Nanobody Replacements Against a Cupin Domain Protein

The target is an (S)-ureidoglycine aminohydrolase cupin domain-containing protein from Elstera: MSLPFLLDYRARGEESAPANPLRGSPITRVANQYVGANGHFFCGIWESTPGAWEVNYTEEEMCVLLAGKVRLIHRNGETREFKAGDAFIIPAGFVGVWETVETVRKLYAVAEA

The starting binder is a 125-residue nanobody: QVQLVESGGGSVQAGGSLRLSCAASGSIDSIYLVGWFRQAPGKEREGVAALRVEYRVRYYADSVKGRFTVSLDNAKNTVYLQMNSLKPEDTALYYCAATRKKLPINLDPDVYDYWGQGTQVTVSA

The site combines target strands, which carry hydrophobic Val30, Val35, Phe42, Tyr108 and Val110 and acidic Glu14, Glu61 and Glu112, with loops that include Ala19, His40 and Glu59. All structures and binding effects here are computed rather than measured, so they may be mistaken. Numbering is sequential along each chain, with no antibody scheme. Replacements are always in the binder, and each mutant is made from and ranked against the reference, the best design so far.

What happens with Tyr32Lys, Arg58Phe, Tyr59Ser and Ile105Asn together? Tyr32 hydrogen-bonds to target Glu112, Arg58 pairs with target Glu14, and Tyr59 and Ile105 lie along the target's Ala37 to His40 stretch. The mutant ranks far lower and cannot be placed reliably on the target. Several polar links are disturbed at once, so no single replacement can be blamed.

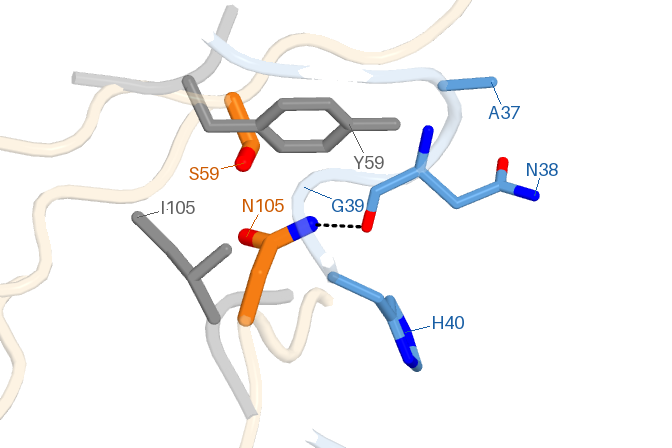
Ile105Asn and Tyr59Ser are shown with target Ala37, Asn38, Gly39 and His40, with old side chains gray, new ones orange and target residues blue. In every panel, a dashed line is a polar contact in that particular model; the text follows the consensus of the predictions, so the two can differ.

How does Arg52His fare in CDR2, where the arginine forms salt bridges with target Glu59 and Glu112? It ranks lower. Histidine rests against target Phe42 and makes neither bridge, probably because it is shorter and mostly uncharged.

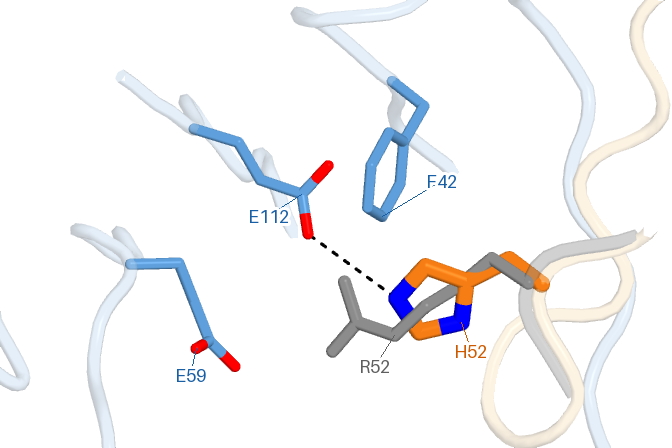
Arg52His is shown with target Phe42, Glu59 and Glu112.

What about Tyr32Lys, Arg52Tyr, Tyr55Met and Lys102Leu? Tyr32 and Arg52 engage target Glu112, and Lys102 touches target Asn56 and Thr58. Tyr55 lies against target Phe42, Tyr108 and Val110 while hydrogen-bonding to target Glu61. This combination ranks far lower, with no dependable binding geometry. Removing polar partners from several target carboxylates may contribute.

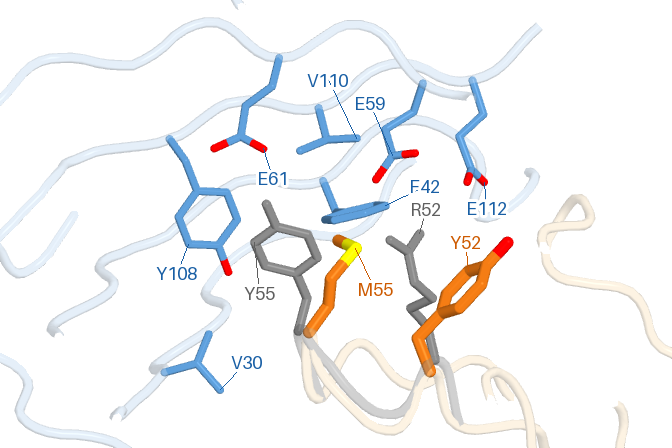
Tyr55Met and Arg52Tyr are laid onto the reference pose near target Phe42, Glu59, Glu61 and Glu112.

Where do Tyr55Ser, Arg56Lys, Tyr59Ser and Lys102Arg lead? Besides the contacts described for the other three, Arg56 touches target Val30, pairs with target Glu14 and hydrogen-bonds to the target Glu15 backbone. The result ranks far lower, and its placement is uncertain. Charge is conserved, so trading two large rings for serines is a plausible cause.

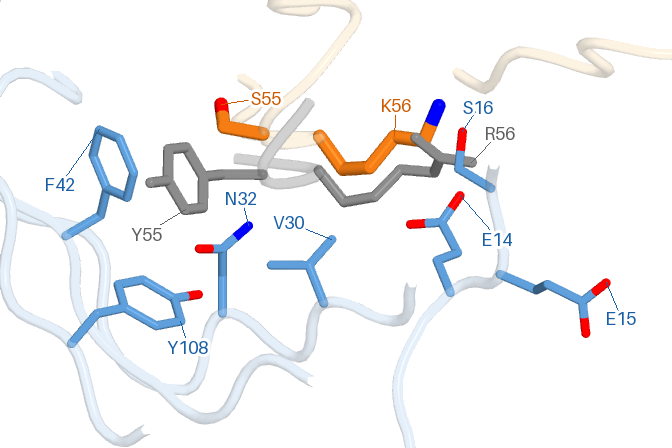
Tyr55Ser and Arg56Lys are shown with target Glu14, Val30, Phe42 and Tyr108.

What does Pro104Val do in CDR3, where proline sits against target His40 and Glu112? The mutant ranks lower. Valine only grazes target His40, suggesting that proline's rigid ring helps hold the loop against the surface.

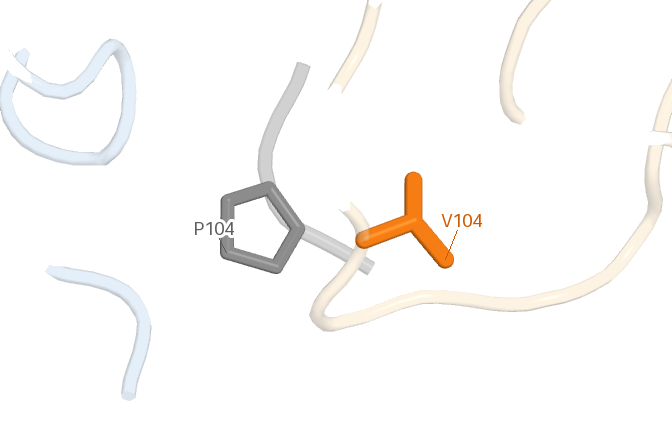
Pro104Val is shown with the old binder laid onto the new pose and no target residue close enough to draw.

How do Arg52Thr, Arg58Lys, Leu103Pro and Pro104Arg work together? The original arginines supply salt bridges, Leu103 brushes target Glu112, and Pro104 meets target His40. They rank far lower, leaving no trustworthy model of the complex. Shifting the proline may reshape CDR3, though the CDR2 changes could also matter.

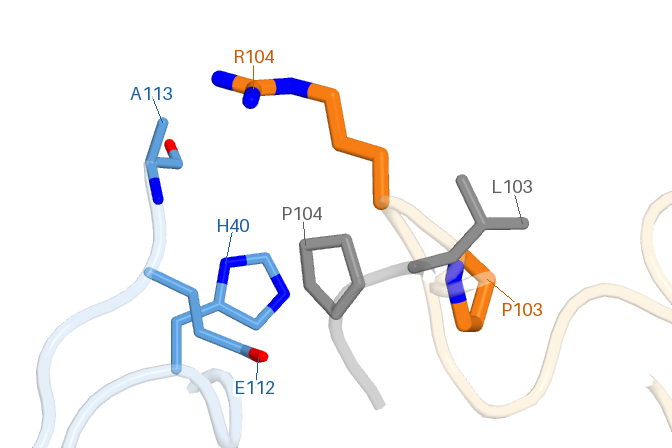
Pro104Arg and Leu103Pro are laid onto the reference pose near target His40, Glu112 and Ala113.

What follows from Arg52Asn with Tyr59Lys? Arg52 bridges target Glu59 and Glu112, while Tyr59 touches target Asn38 and Gly39 and hydrogen-bonds to the target Ala37 backbone. The pair ranks about level with the reference, which stays in place. Asn52 only skims target Phe42 and Glu112, and Lys59 finds no steady partner. The Arg52 bridges thus seem dispensable here, so their loss may not fully explain the histidine result.

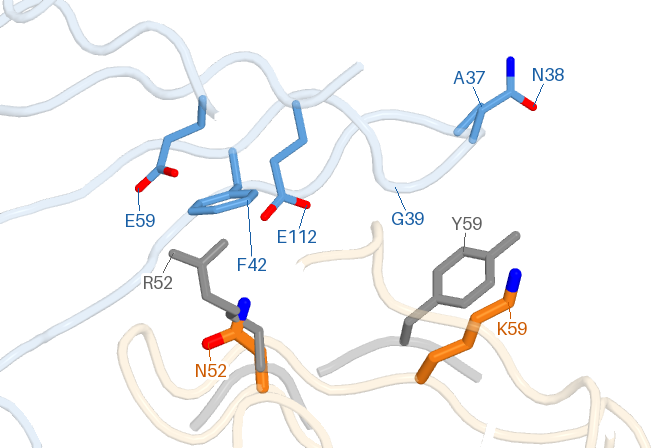
Arg52Asn and Tyr59Lys are shown with target Asn38, Phe42, Glu59 and Glu112.

What comes of Tyr55Phe with Ile105Trp? The tyrosine hydroxyl bonds to target Glu61, and Ile105 touches target Gly39 while its backbone bonds to target His40. This mutant ranks far lower. Phe55 keeps the hydrophobic contacts and adds target Val30, but has no hydroxyl for Glu61, while Trp105 makes only faint contact with target His40. Either the missing hydrogen bond or the bulky tryptophan could be responsible.

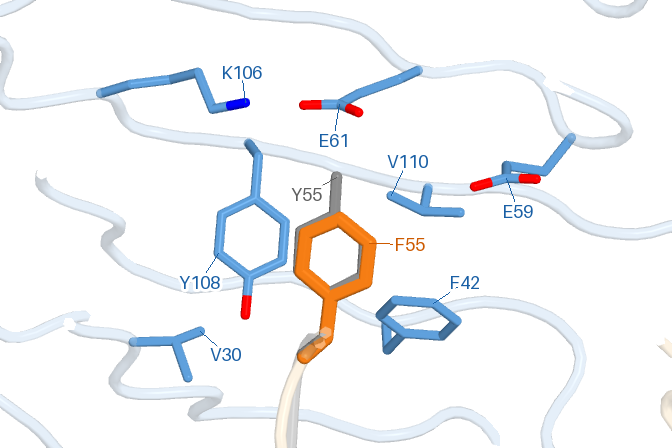
Tyr55Phe is shown with target Val30, Phe42, Glu61 and Tyr108.

How does the binder respond to Asp29Glu, Tyr32Arg, Tyr55Asn and Leu103Ile? Asp29 in CDR1 touches target Ala19, Tyr32 and Leu103 reach target Glu112, and Tyr55 covers the hydrophobic patch around target Phe42. It ranks far lower, without a settled position. Asparagine may be too short and polar for that patch, although it is not tested alone.

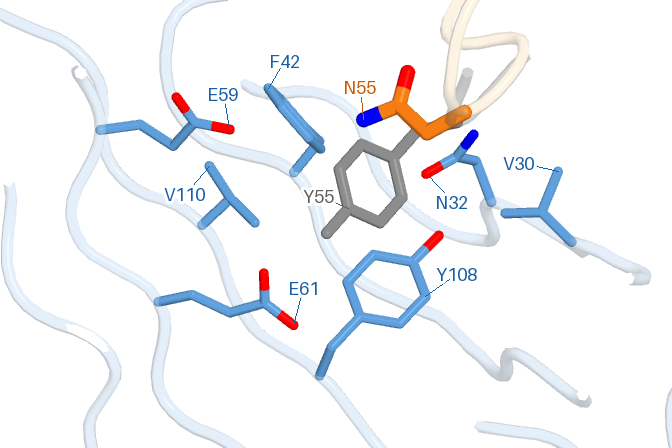
Tyr55Asn is shown with target Phe42, Glu61, Tyr108 and Val110.

What is the effect of Asp29Trp, Tyr32Val, Tyr55Gly and Tyr59Arg? Asp29 meets target Ala19, and the tyrosines hydrogen-bond to target Glu112, Glu61 and Ala37, respectively. The set ranks far lower, and no credible complex emerges. Those side-chain bonds become impossible or doubtful, and glycine would leave the hydrophobic patch uncovered.

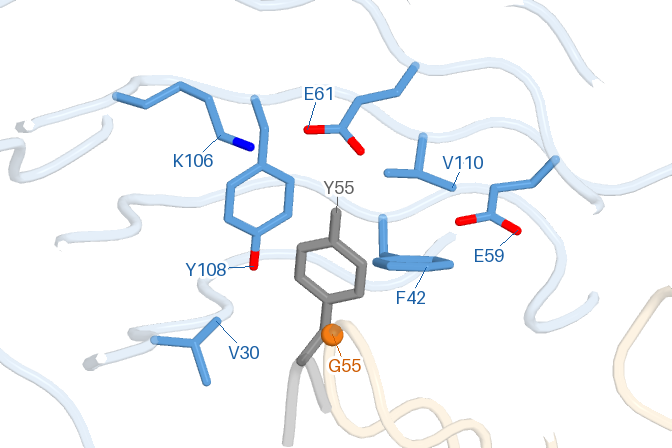
Tyr55Gly is shown with target Phe42, Glu61, Tyr108 and Val110.

How does Asp29Asn with Pro104Asp compare, given that the old residues touch target Ala19 and target His40 and Glu112, respectively? It ranks lower. Asn29 gains hydrogen bonds to target Ser16 and the Ala17 backbone, but Asp104 puts a negative charge beside target Glu112. That repulsion, together with losing proline's stiffness, may outweigh the gain.

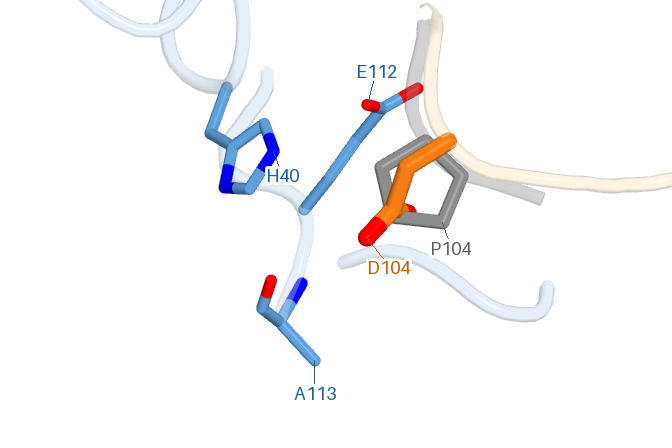
Pro104Asp is shown with target His40, Glu112 and Ala113.

What does Tyr55Pro do alone, replacing the ring that spans target Phe42, Tyr108, Val110 and Glu61? The mutant ranks far lower and has no reliable placement. Proline probably cannot reach across this surface, and it may also distort CDR2.

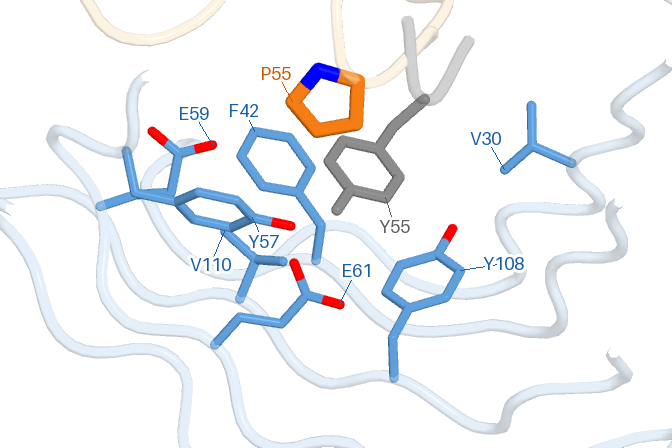
Tyr55Pro is shown with target Phe42, Glu61, Tyr108 and Val110.

And Arg56Pro, where arginine contacts target Glu14, Glu15 and Val30? This ranks far lower, again with an unresolved binding geometry. Proline removes a long side chain and a backbone NH, and its restricted angles may not suit the loop.

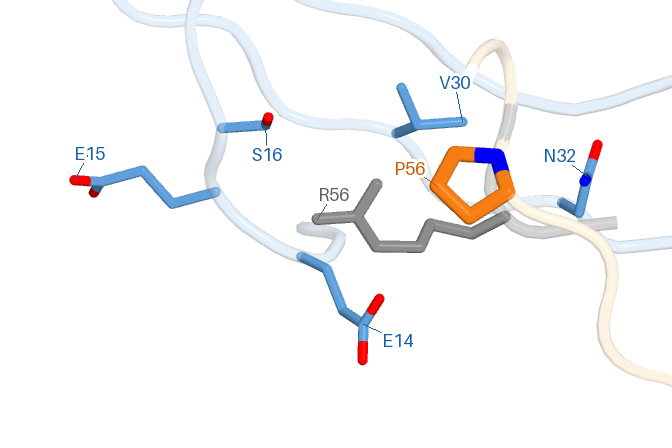
Arg56Pro is shown with target Glu14, Glu15 and Val30.

What results from Tyr55Asn, Arg56Lys, Arg58Lys and Pro104Lys? Tyr55 covers the hydrophobic patch, both arginines pair with target Glu14, and Pro104 touches target His40. The mutant ranks far lower and cannot be positioned with confidence. Adding positive charge near an acidic site apparently does not make up for the altered side-chain shapes.

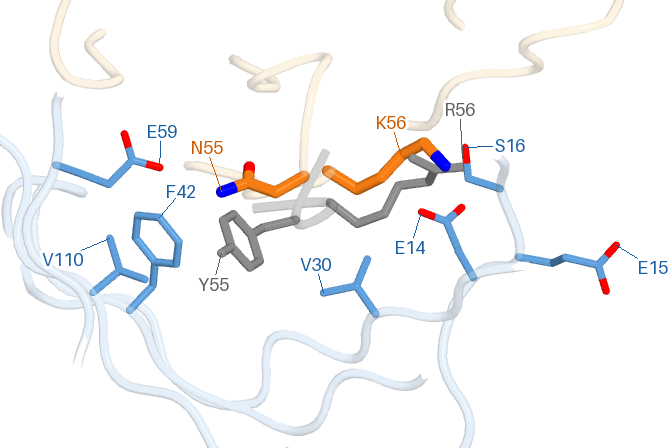
Tyr55Asn and Arg56Lys are shown with target Glu14, Val30, Phe42 and Val110.

What does Tyr55Lys do alone, at the position that touches target Phe42, Tyr108 and Val110 and bonds to target Glu61? It ranks higher and becomes the reference. Lysine retains those hydrophobic contacts, adds target Val30 and forms a salt bridge with Glu61. Its long carbon chain seems to stand in for the ring while delivering a charge to the carboxylate, which apparently outweighs having target Lys106 nearby.

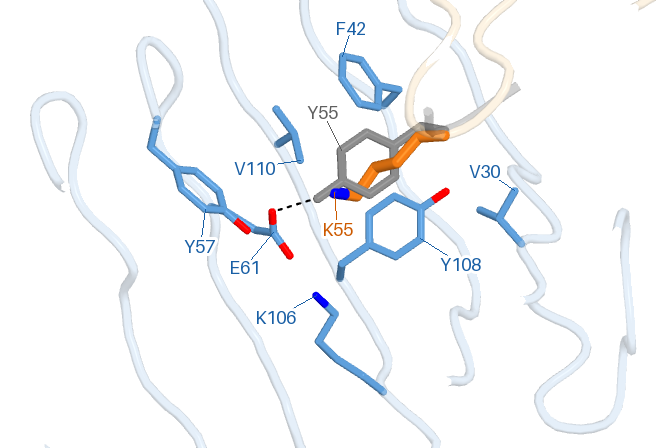
Tyr55Lys is shown with target Val30, Phe42, Glu61, Lys106 and Tyr108.

How do Asp29Leu, Arg56Leu, Tyr59Ile and Ile105Val fare on this reference? Asp29 touches target Ala19, Arg56 meets target Glu14 and Val30, Tyr59 meets target Asn38 and Gly39, and Ile105 meets target Gly39 and His40. The mutant ranks higher, and all four are carried forward. Leu29 stays on target Ala19, and Leu56 keeps both neighbors without the salt bridge. Ile59 shifts to target Val35, while Val105 makes only light contacts. Better hydrophobic fit is a plausible reason, but no replacement can take individual credit.

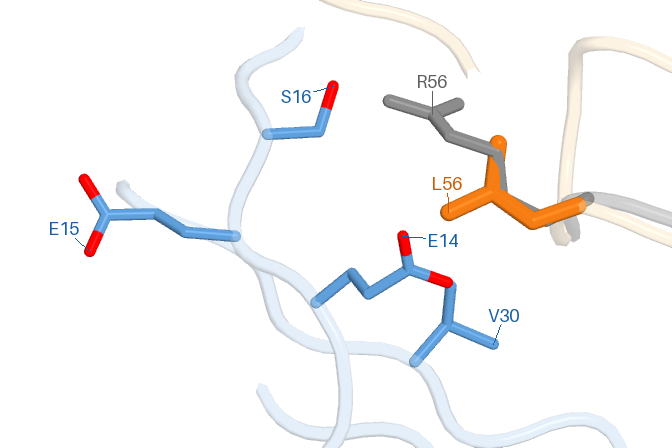
Arg56Leu is shown with target Glu14, Glu15, Ser16 and Val30.

What about Ile31Leu and Leu103Tyr, where Ile31 has no steady target contact and Leu103 just brushes target Glu112? The pair ranks higher and gives the new reference. Leu31 still lacks a partner and Tyr103 remains marginal. Elsewhere, binder Leu29 gains target Ala17, while binder Asn74 and Pro104 lose some contacts. These changes do not explain the improvement.

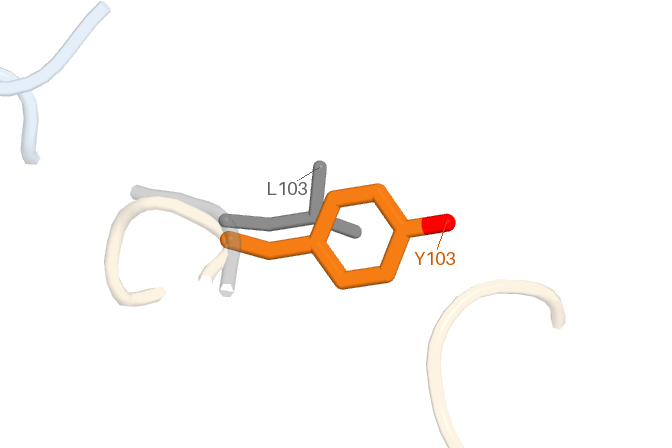
Leu103Tyr is shown with no target residue close enough to draw.

What happens with Leu29Asp, Lys55Tyr, Ile59Tyr and Val105Ile, which restore starting residues? Leu29 touches target Ala17 and Ala19, Lys55 pairs with target Glu61, Ile59 meets target Val35, and Val105 skims that area. The mutant ranks far lower. Tyr55 contacts the patch extensively and hydrogen-bonds to target Glu61 and Lys106, but the salt bridge is gone. Asp29 loses target Ala17, Tyr59 returns to target Asn38 and Gly39, and Ile105 meets Gly39. The drop fits the earlier preference for lysine, though the other reversions may share the blame.

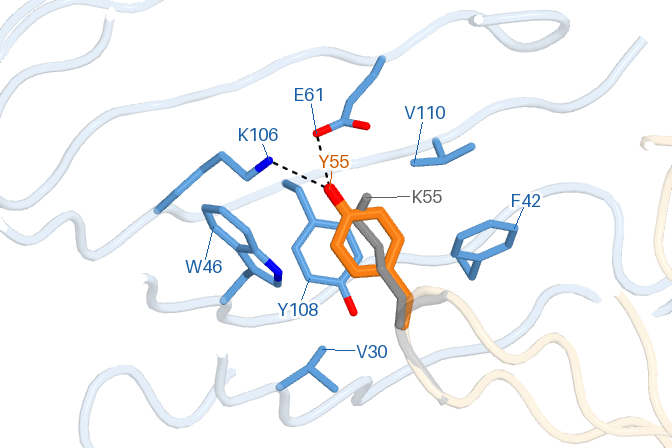
Lys55Tyr is shown with target Phe42, Trp46, Glu61 and Lys106.

How do Lys55Gly, Val57Phe, Arg58Tyr and Ile59Phe compare? Lys55 and Arg58 pair with target Glu61 and Glu14, Val57 fits against target Asn32, Val35 and Phe42, and Ile59 touches target Val35. They rank far lower, with no convincing placement. Both salt bridges become impossible, and the added rings may crowd the strands.

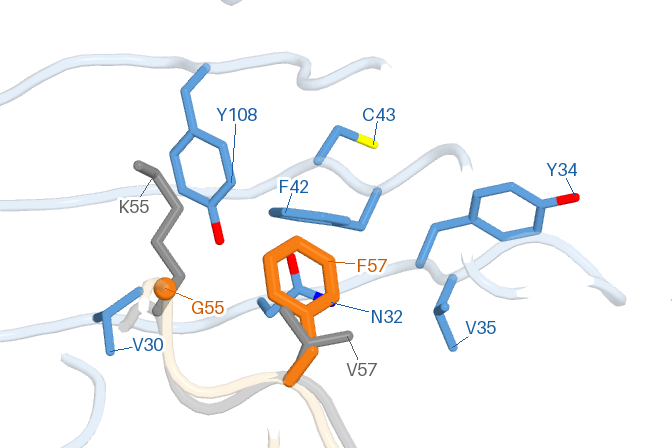
Lys55Gly and Val57Phe are laid onto the reference pose near target Val30, Asn32, Val35 and Phe42.

The best design carries Asp29Leu, Ile31Leu, Tyr55Lys, Arg56Leu, Tyr59Ile, Leu103Tyr and Ile105Val. It ranks far higher than the start, and its interface is predicted with confidence.

Its sequence is: QVQLVESGGGSVQAGGSLRLSCAASGSILSLYLVGWFRQAPGKEREGVAALRVEKLVRIYADSVKGRFTVSLDNAKNTVYLQMNSLKPEDTALYYCAATRKKYPVNLDPDVYDYWGQGTQVTVSA

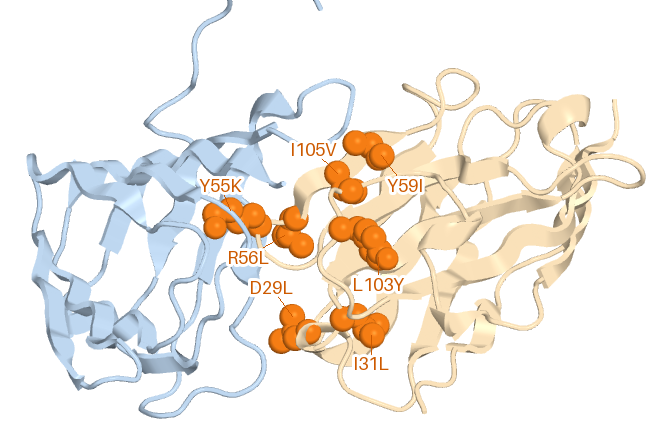
The final complex shows the target in pale blue, the binder in pale orange and the changed side chains as orange spheres.

For this target, the predictions favor an interface centered on CDR2. The clearest preference is at binder position 55, for a long, positive side chain that crosses target Val30, Phe42, Tyr108 and Val110 to reach Glu61. Aliphatic residues at binder positions 56, 57 and 59 suit target Val30 and Val35, and leucine at 29 suits target Ala17 and Ala19, though none is tested alone. The favored design also keeps Arg58 for target Glu14, Tyr32 and Arg52 for target Glu112, and Pro104 against target His40, with Arg52 apparently open to some substitution. The predictions argue against proline at binder positions 55 or 56, histidine at 52 and valine at 104. Less directly, they discourage short side chains at 55, negative charge beside target Glu112 and bulky rings at 57 or 105.